# Mutating a minibinder against a ketosteroid isomerase

The target is a ketosteroid isomerase from unclassified Halobacteriales, possibly one domain of the protein. The site consists mainly of β-strands, with neighbouring loops, helical residues and the C-terminal tail.

Target sequence: MDRRDTVERYYRYIDADEYEPLRALLAPEFVHDRSDMRLDGRAAFVAFMRDERPDTETSHELTTLYEADTAIAAEGTLRRVSGDMMFSFVDTFRFDGDVVRALTTYTHSG

Starting binder, 87 residues: MSIEEQIKMYAKIKAKIVFELGLNEKLFVKNALQLLKEQYGFTDEDLKKVEKRFRKIFKALKSGKLDVSDLEIDKEEEKKMLPVFFN

Modelled complex:
Amino acid sequence: MDRRDTVERYYRYIDADEYEPLRALLAPEFVHDRSDMRLDGRAAFVAFMRDERPDTETSHELTTLYEADTAIAAEGTLRRVSGDMMFSFVDTFRFDGDVVRALTTYTHSG
Amino acid sequence: MSIEEQIKMYAKIKAKIVFELGLNEKLFVKNALQLLKEQYGFTDEDLKKVEKRFRKIFKALKSGKLDVSDLEIDKEEEKKMLPVFFN
């Protein structure tokens, strides 16, 4: 599975509430860093995404993927399934082999 | 958040990402400006400000005059950019 496909699956599984496939994309020591929190560990991250998100009816709309040697930056917007725009983001995916080891989320609203 | 504050934060975040990941700077500028114009309604004047700030920051990072660790995104200011439902 190439890294672009992994990134696209990451968003698809989140939007479809498919947490076991999501878990399979991530390294055991996966870290998610974002403006309001840091989640250390794949288990903690997946549990948060399954049980603690305020709104799970979302659509991640990617506009551009930027590939580097061991990383991908994904730029897009997050919308509710209602169509309401929540915010724009850039996610930086750092890989260990074929799995994601770290993700940093940067947001922009306007 | 005012348009001037958005310009400053956007330019800083984009420069940090491009530098840290080694992305194509020219592709970043092209896509970033187009997004701001089409989705956020930035004026041509605002786009010029974003591009100017981005290039200044990126040049300083490449020359070593600015350390990327000193360009840390203030998480408290970034939180102001989050939608209300995340408060």

All structures and outcomes here are predictions, with no measured affinities behind them. Each round mutates the reference, the best design so far. Mutated residues are always the binder's; their partners are the target's.

## Round 1

Tyrosine goes in place of Glu20, tryptophan in place of Phe28 and lysine in place of Glu78. Glu20 grazes target Arg94 and Tyr106, Phe28 grazes Tyr66, and Glu78 rests on Ser35. Predicted affinity decreases. No reliable pose emerges, leaving the cause open.

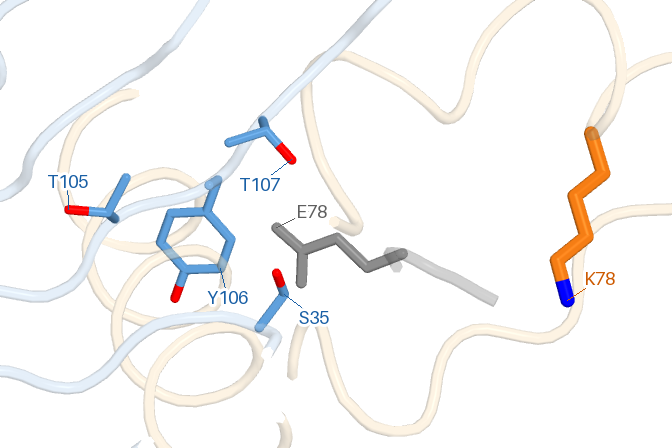
Lysine in place of Glu78, overlaid on the earlier pose near target Ser35 and Thr107 (old side chain gray, new orange, target blue). These views use one predicted model apiece and draw its polar contacts as dashes; the description keeps to bonds found in a majority of the models.

## Round 2

The variant has asparagine in place of Leu23, aspartate in place of Phe85 and tryptophan in place of Phe86, which contact target Tyr66, Pro54 and Phe87, respectively. It is expected to be a much weaker binder. Its pose is uncertain, but making two hydrophobic contact residues polar may be costly.

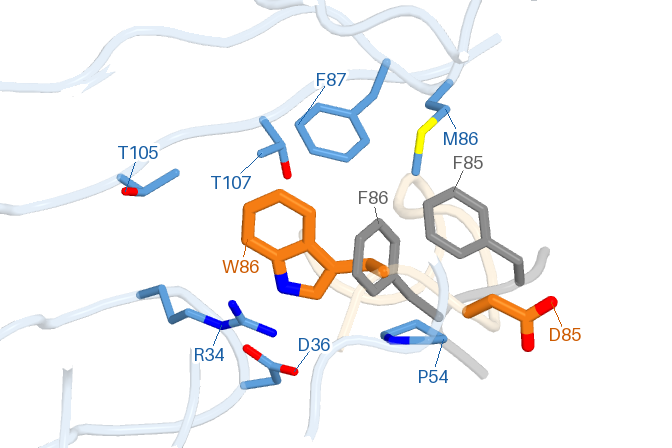
Aspartate in place of Phe85 and tryptophan in place of Phe86, near target Pro54 and Phe87.

## Round 3

Arginine goes in place of Lys79, which lies against target Asp36. Predicted affinity is essentially unchanged. Arginine keeps both contact and charge, so either basic residue seems to suit this acidic neighbour.

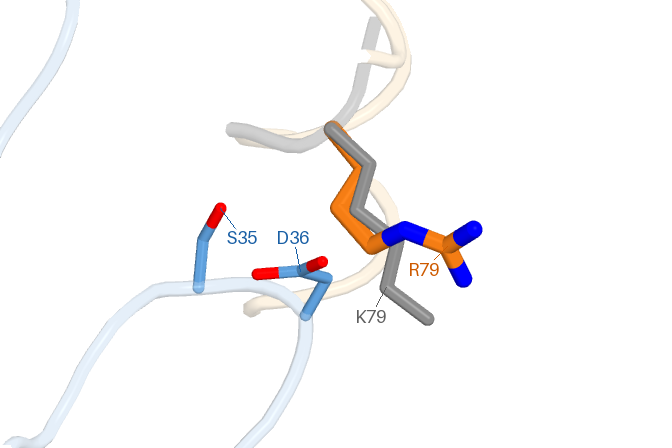
Arginine in place of Lys79, with target Ser35 and Asp36.

## Round 4

Arginine in place of Lys79, beside target Asp36, is joined by arginine in place of Gln6 and phenylalanine in place of Leu35, which skim His108 and Glu75. Predicted binding stays level. Arg6 hydrogen-bonds to the target's Gly110 backbone and Phe35 meets Thr63 and Ser88, but lost packing on Tyr66 and Phe87 may offset this.

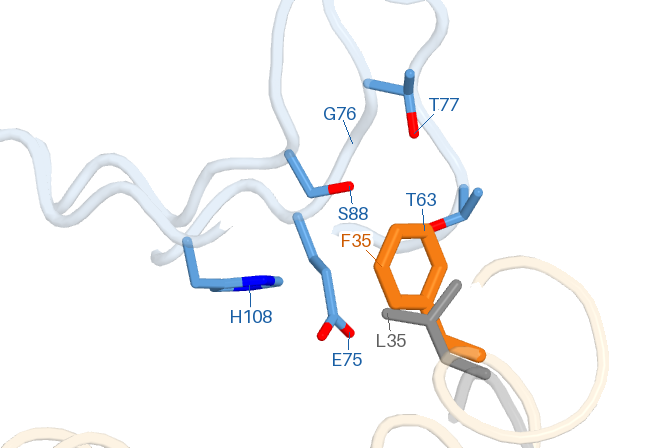
Phenylalanine in place of Leu35, near target Thr63, Glu75 and Ser88.

## Round 5

Arginine again stands in place of Gln6 and Lys79, now with glutamine in place of Glu78 and Met81. Glu78 touches target Ser35; Met81 contacts His108 and bonds to Ser109 through the backbone. The set is predicted to strengthen binding greatly and becomes the reference.

Gln78 hydrogen-bonds to the backbone and side chain of target Thr107, Gln81 packs against Phe87, and Arg6 bonds to the Ser109 backbone. Binder Tyr10 gains a hydrogen bond to target Glu75. Unlike a carboxylate, glutamine's amide both donates and accepts hydrogen bonds, which may suit Thr107, though no mutation's share is isolated.

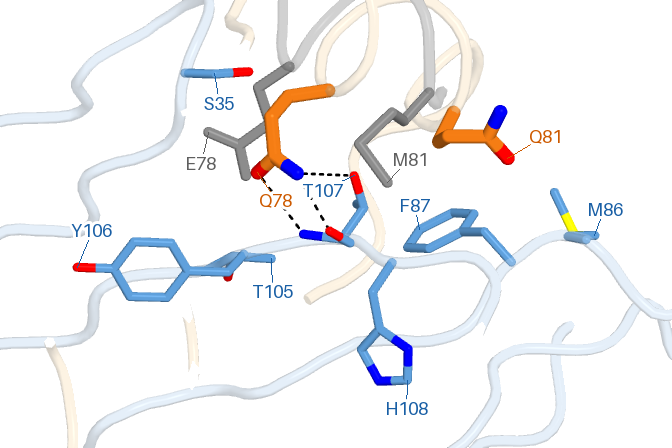
Glutamine in place of Glu78 and Met81, near target Phe87, Thr107 and His108.

## Round 6

Asparagine goes in place of Lys14, isoleucine in place of Leu21, threonine in place of Gln39 and valine in place of Gln78. Lys14 forms a salt bridge with target Glu75, Leu21 covers Ala71, Ala73 and Thr92, Gln39 grazes Thr63, and Gln78 bonds to Thr107. The changes are predicted to impair binding. Ile21 keeps its partners, so the lost salt bridge and Thr107 bonds are likelier causes.

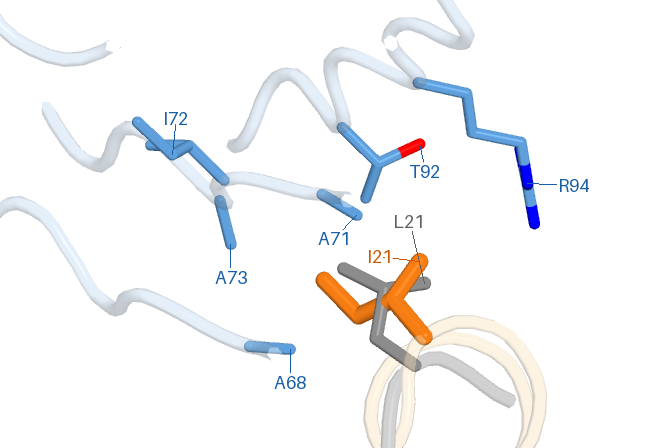
Isoleucine in place of Leu21, near target Ala71, Ala73 and Thr92.

## Round 7

This round puts serine in place of Ile17, glutamate in place of Gln78 and methionine in place of Gln81. Ile17 covers target Val90, Thr92 and Tyr106; the glutamines engage Thr107 and Phe87. Predicted affinity decreases sharply, with no dependable pose. Undoing two round 5 mutations and shrinking a hydrophobic contact may both contribute.

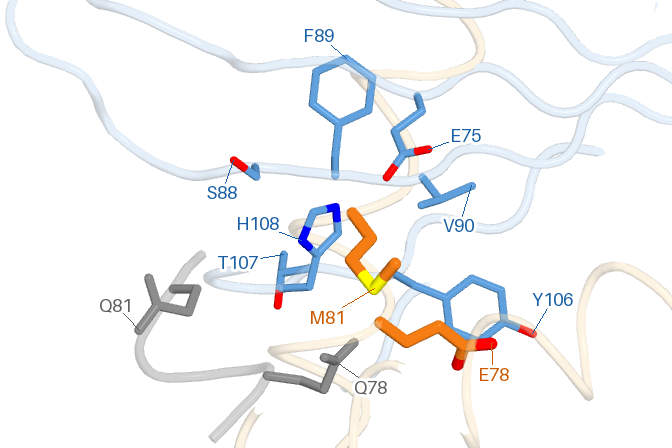
Glutamate in place of Gln78 and methionine in place of Gln81, overlaid on the earlier pose near target Tyr106 and Thr107.

## Round 8

Glutamate goes in place of Arg6, which bonds to the target's Ser109 backbone. This alone is predicted to weaken binding severely. The pose is unresolved, but glutamate cannot donate that bond and may be repelled by the nearby C-terminal carboxylate.

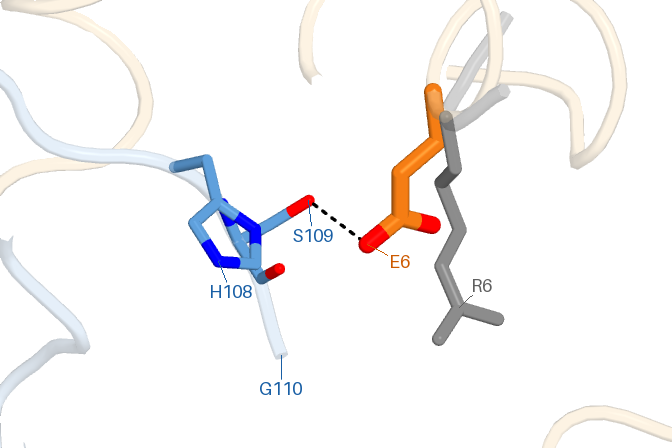
Glutamate in place of Arg6, near target His108, Ser109 and Gly110.

## Round 9

The mutations are tyrosine in place of Met1, methionine in place of Ile17 and phenylalanine in place of Leu36. Met1 has no lasting partner, Ile17 covers target Val90, Thr92 and Tyr106, and Leu36 meets Gly110. A much weaker binder is expected. No pose is trustworthy; the reshaped side chains at 17 and 36 may fit poorly.

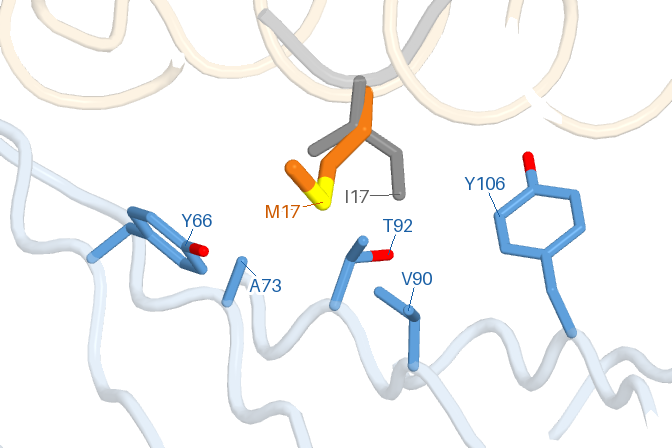
Methionine in place of Ile17, near target Val90, Thr92 and Tyr106.

## Round 10

Leucine goes in place of Ala32, histidine in place of Tyr40 and glutamate in place of Phe86. Ala32 skims target Tyr66, Tyr40 bonds to Ser88 and covers Ser109 and Gly110, and Phe86 rests on Arg53 and Pro54. Predicted affinity decreases steeply. His40 keeps only the Ser88 bond and Glu86 shifts to target Phe87, suggesting that lost aromatic packing matters.

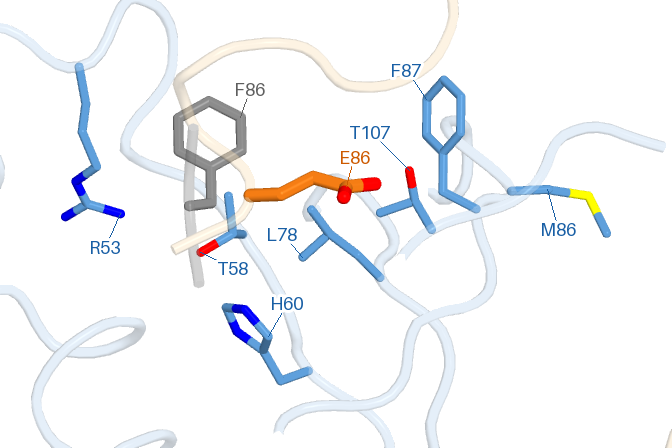
Glutamate in place of Phe86, near target Arg53 and Phe87.

## Round 11

Methionine goes in place of Phe28, which lies on target Tyr66. The variant is expected to be a stronger binder and becomes the reference. Met28 retains Tyr66, while binder Ile13 and Leu21 gain target Val90 and Arg94 and other contacts lapse. A flexible side chain may let the helices settle better.

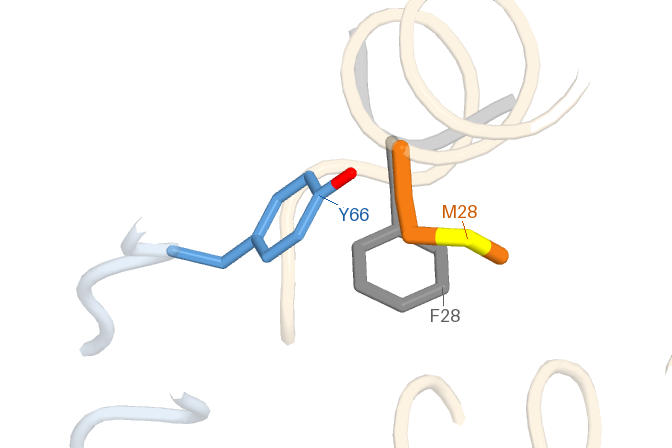
Methionine in place of Phe28, with target Tyr66.

## Round 12

Tryptophan goes in place of Phe85, only loosely touching target Pro54, Met86 and their neighbours. Predicted affinity holds steady. Trp85 packs against target Pro54, Arg80 and Met86, so more contact need not help.

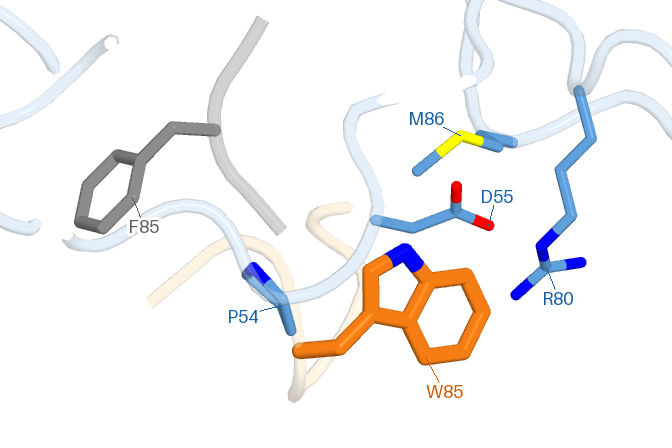
Tryptophan in place of Phe85 near target Pro54, Arg80 and Met86, with the old binder overlaid on the new pose.

## Round 13

The variant carries glutamine in place of Arg6, leucine in place of Lys14, lysine in place of Gly22 and glutamate in place of Gln78. The old residues respectively bond to target Ser109, pair with Glu75, graze Ala68 and bond to Thr107. The set is predicted to impair binding severely. No credible pose remains, plausibly because several polar anchors change together.

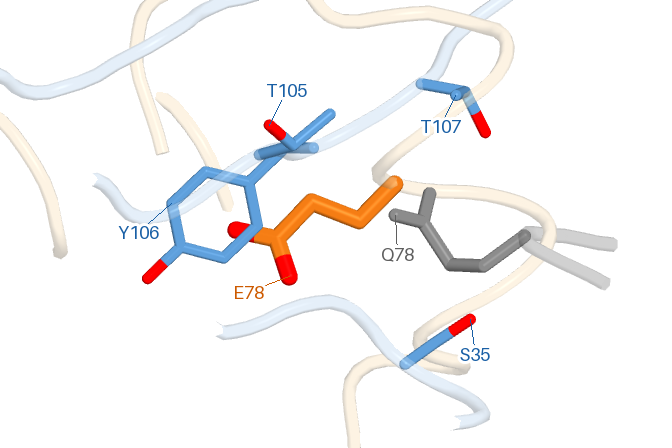
Glutamate in place of Gln78, overlaid on the earlier pose near target Ser35 and Thr107.

## Round 14

Lysine goes in place of Tyr40, which bonds to target Ser88 and covers His108 through Gly110. Predicted affinity decreases. Lys40 preserves the bond but not the packing, and binder Tyr10, Leu36 and Phe42 lose target Gly110. The ring apparently helps seat the target's tail.

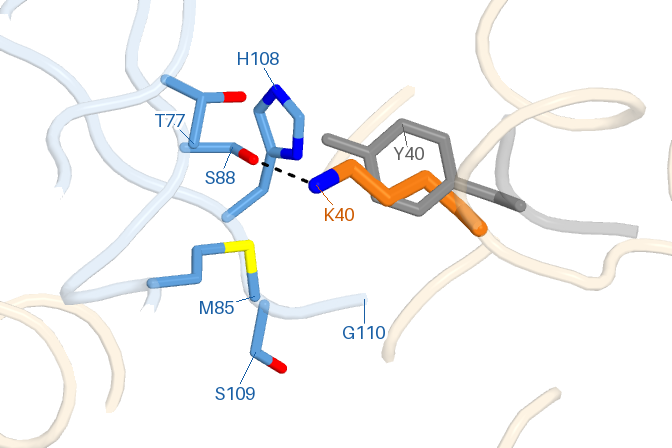
Lysine in place of Tyr40, near target Ser88 and His108 through Gly110.

## Round 15

Glycine goes in place of Met9, aspartate in place of Leu36, asparagine in place of Tyr40 and methionine in place of Phe85. The first three enclose target His108 through Gly110; Phe85 skims the Pro54 area. The result is expected to be a far weaker binder. Gly9 and Asp36 lose contact, and Asn40 only bonds to target His108. Met85's new contacts, including target Arg34 and Phe87, seemingly cannot compensate for uncovering the tail.

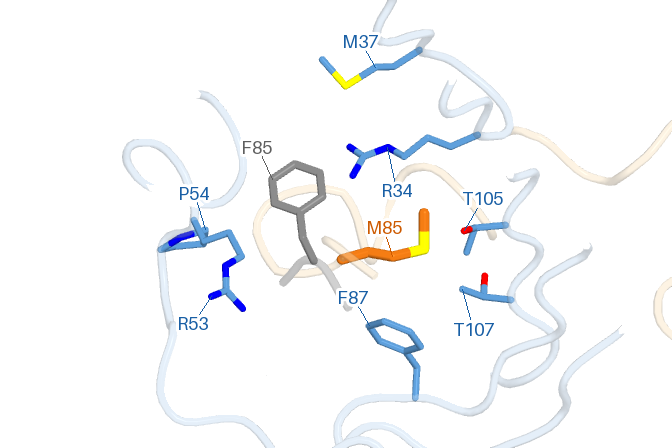
Methionine in place of Phe85, near target Arg34, Phe87 and Thr107.

## Round 16

This round has lysine in place of Leu27, serine in place of Ala32 and tryptophan in place of Phe86. The first two brush target Tyr66; Phe86 now only skims His60 and Leu78. The trio is predicted to improve binding and becomes the reference. Lys27 packs against target Tyr66, Trp86 against Arg53 and Pro54, and binder Asn87 gains a backbone bond to target His32. Firmer packing at both patches may explain the gain.

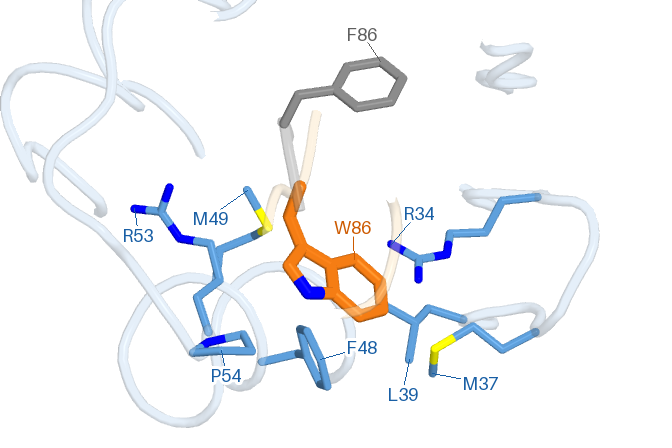
Tryptophan in place of Phe86, near target Arg53 and Pro54.

## Round 17

Phenylalanine goes in place of Tyr10, which bonds to target Glu75 and contacts His108 and Gly110. The mutation is predicted to weaken binding. Phe10 keeps only His108, suggesting that the hydroxyl helps position the ring against the tail.

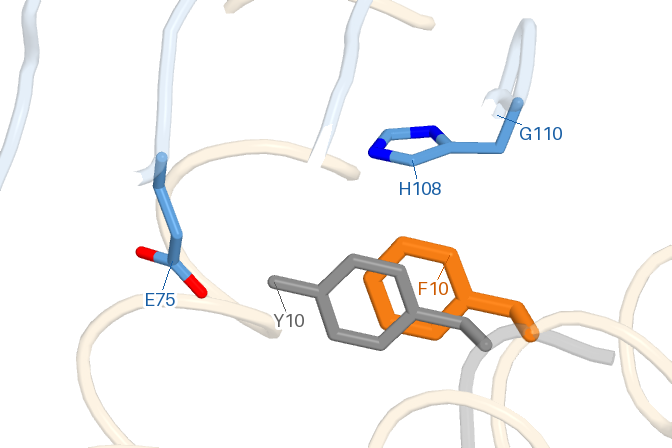
Phenylalanine in place of Tyr10, near target Glu75, His108 and Gly110.

## Round 18

Asparagine goes in place of Leu21, tyrosine in place of Met28, threonine in place of Asn31 and glutamine in place of Pro83. Leu21 covers target Ala71, Thr92 and Arg94, Met28 and Asn31 meet Tyr66, and Pro83 has no stable partner. Predicted affinity decreases markedly. Local contacts persist and Asn21 bonds to target Arg94, but binder Tyr10 and Lys14 both release target Glu75, a possible cause.

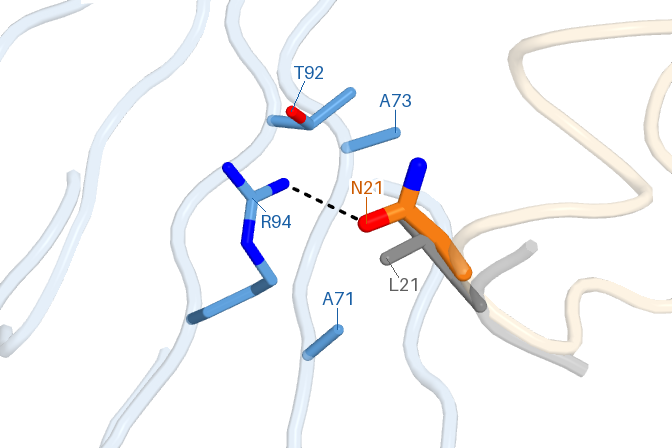
Asparagine in place of Leu21, near target Ala71, Thr92 and Arg94.

## Round 19

Methionine goes in place of Tyr10 and Phe85, and tyrosine in place of Phe42. Tyr10 engages target Glu75, His108 and Gly110, Phe42 meets Gly110, and Phe85 grazes Arg34. Predicted binding is about the same. Met10 loses the Glu75 bond but, unlike Phe10, keeps Gly110. That contact and Tyr42's new bond to the Gly110 backbone may compensate.

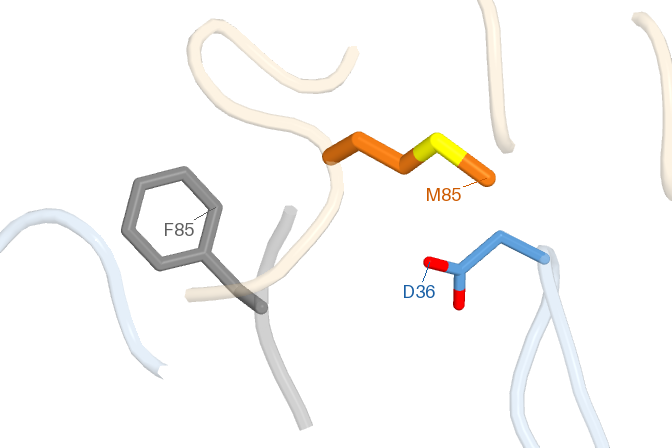
Methionine in place of Phe85 near target Asp36, with the old binder overlaid on the new pose.

## The resulting design

The round 16 design is the overall best, with a confidently modelled interface and much stronger predicted binding than the start. It carries Arg6, Lys27, Met28, Ser32, Gln78, Arg79, Gln81 and Trp86.

Final sequence: MSIEERIKMYAKIKAKIVFELGLNEKKMVKNSLQLLKEQYGFTDEDLKKVEKRFRKIFKALKSGKLDVSDLEIDKEEQRKQLPVFWN

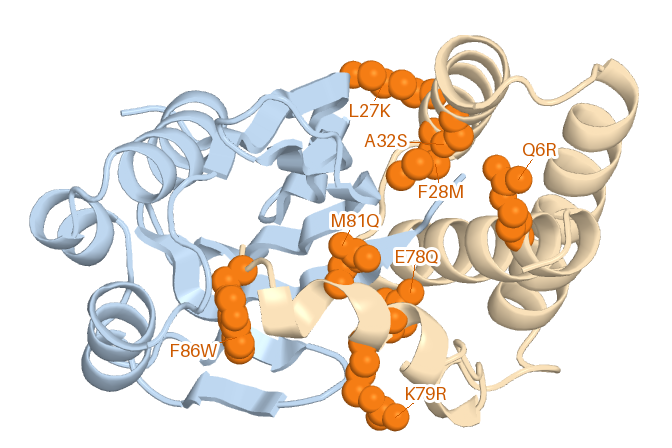
The final complex, target pale blue and binder pale orange, with changed side chains as orange spheres.

## What this target wants

The predictions favor enclosing the target's tail with binder Arg6, Tyr10 and Tyr40, supported by hydrophobic Met9 and Leu36. Single mutations argue against glutamate at 6, phenylalanine at 10 and lysine at 40, and for flexible methionine at 28, against target Tyr66.

Evidence from combined mutations, which is less specific, favors basic Lys14 opposite target Glu75, aliphatic Ile17 and Leu21 on the sheet, an amide at 78 for Thr107, and a large aromatic at 86 beside Arg53 and Pro54. Position 79 accepts either lysine or arginine, and 85 tolerates several hydrophobic residues. The changes to avoid are those that uncover the tail or remove polar anchors, even when they add contacts elsewhere.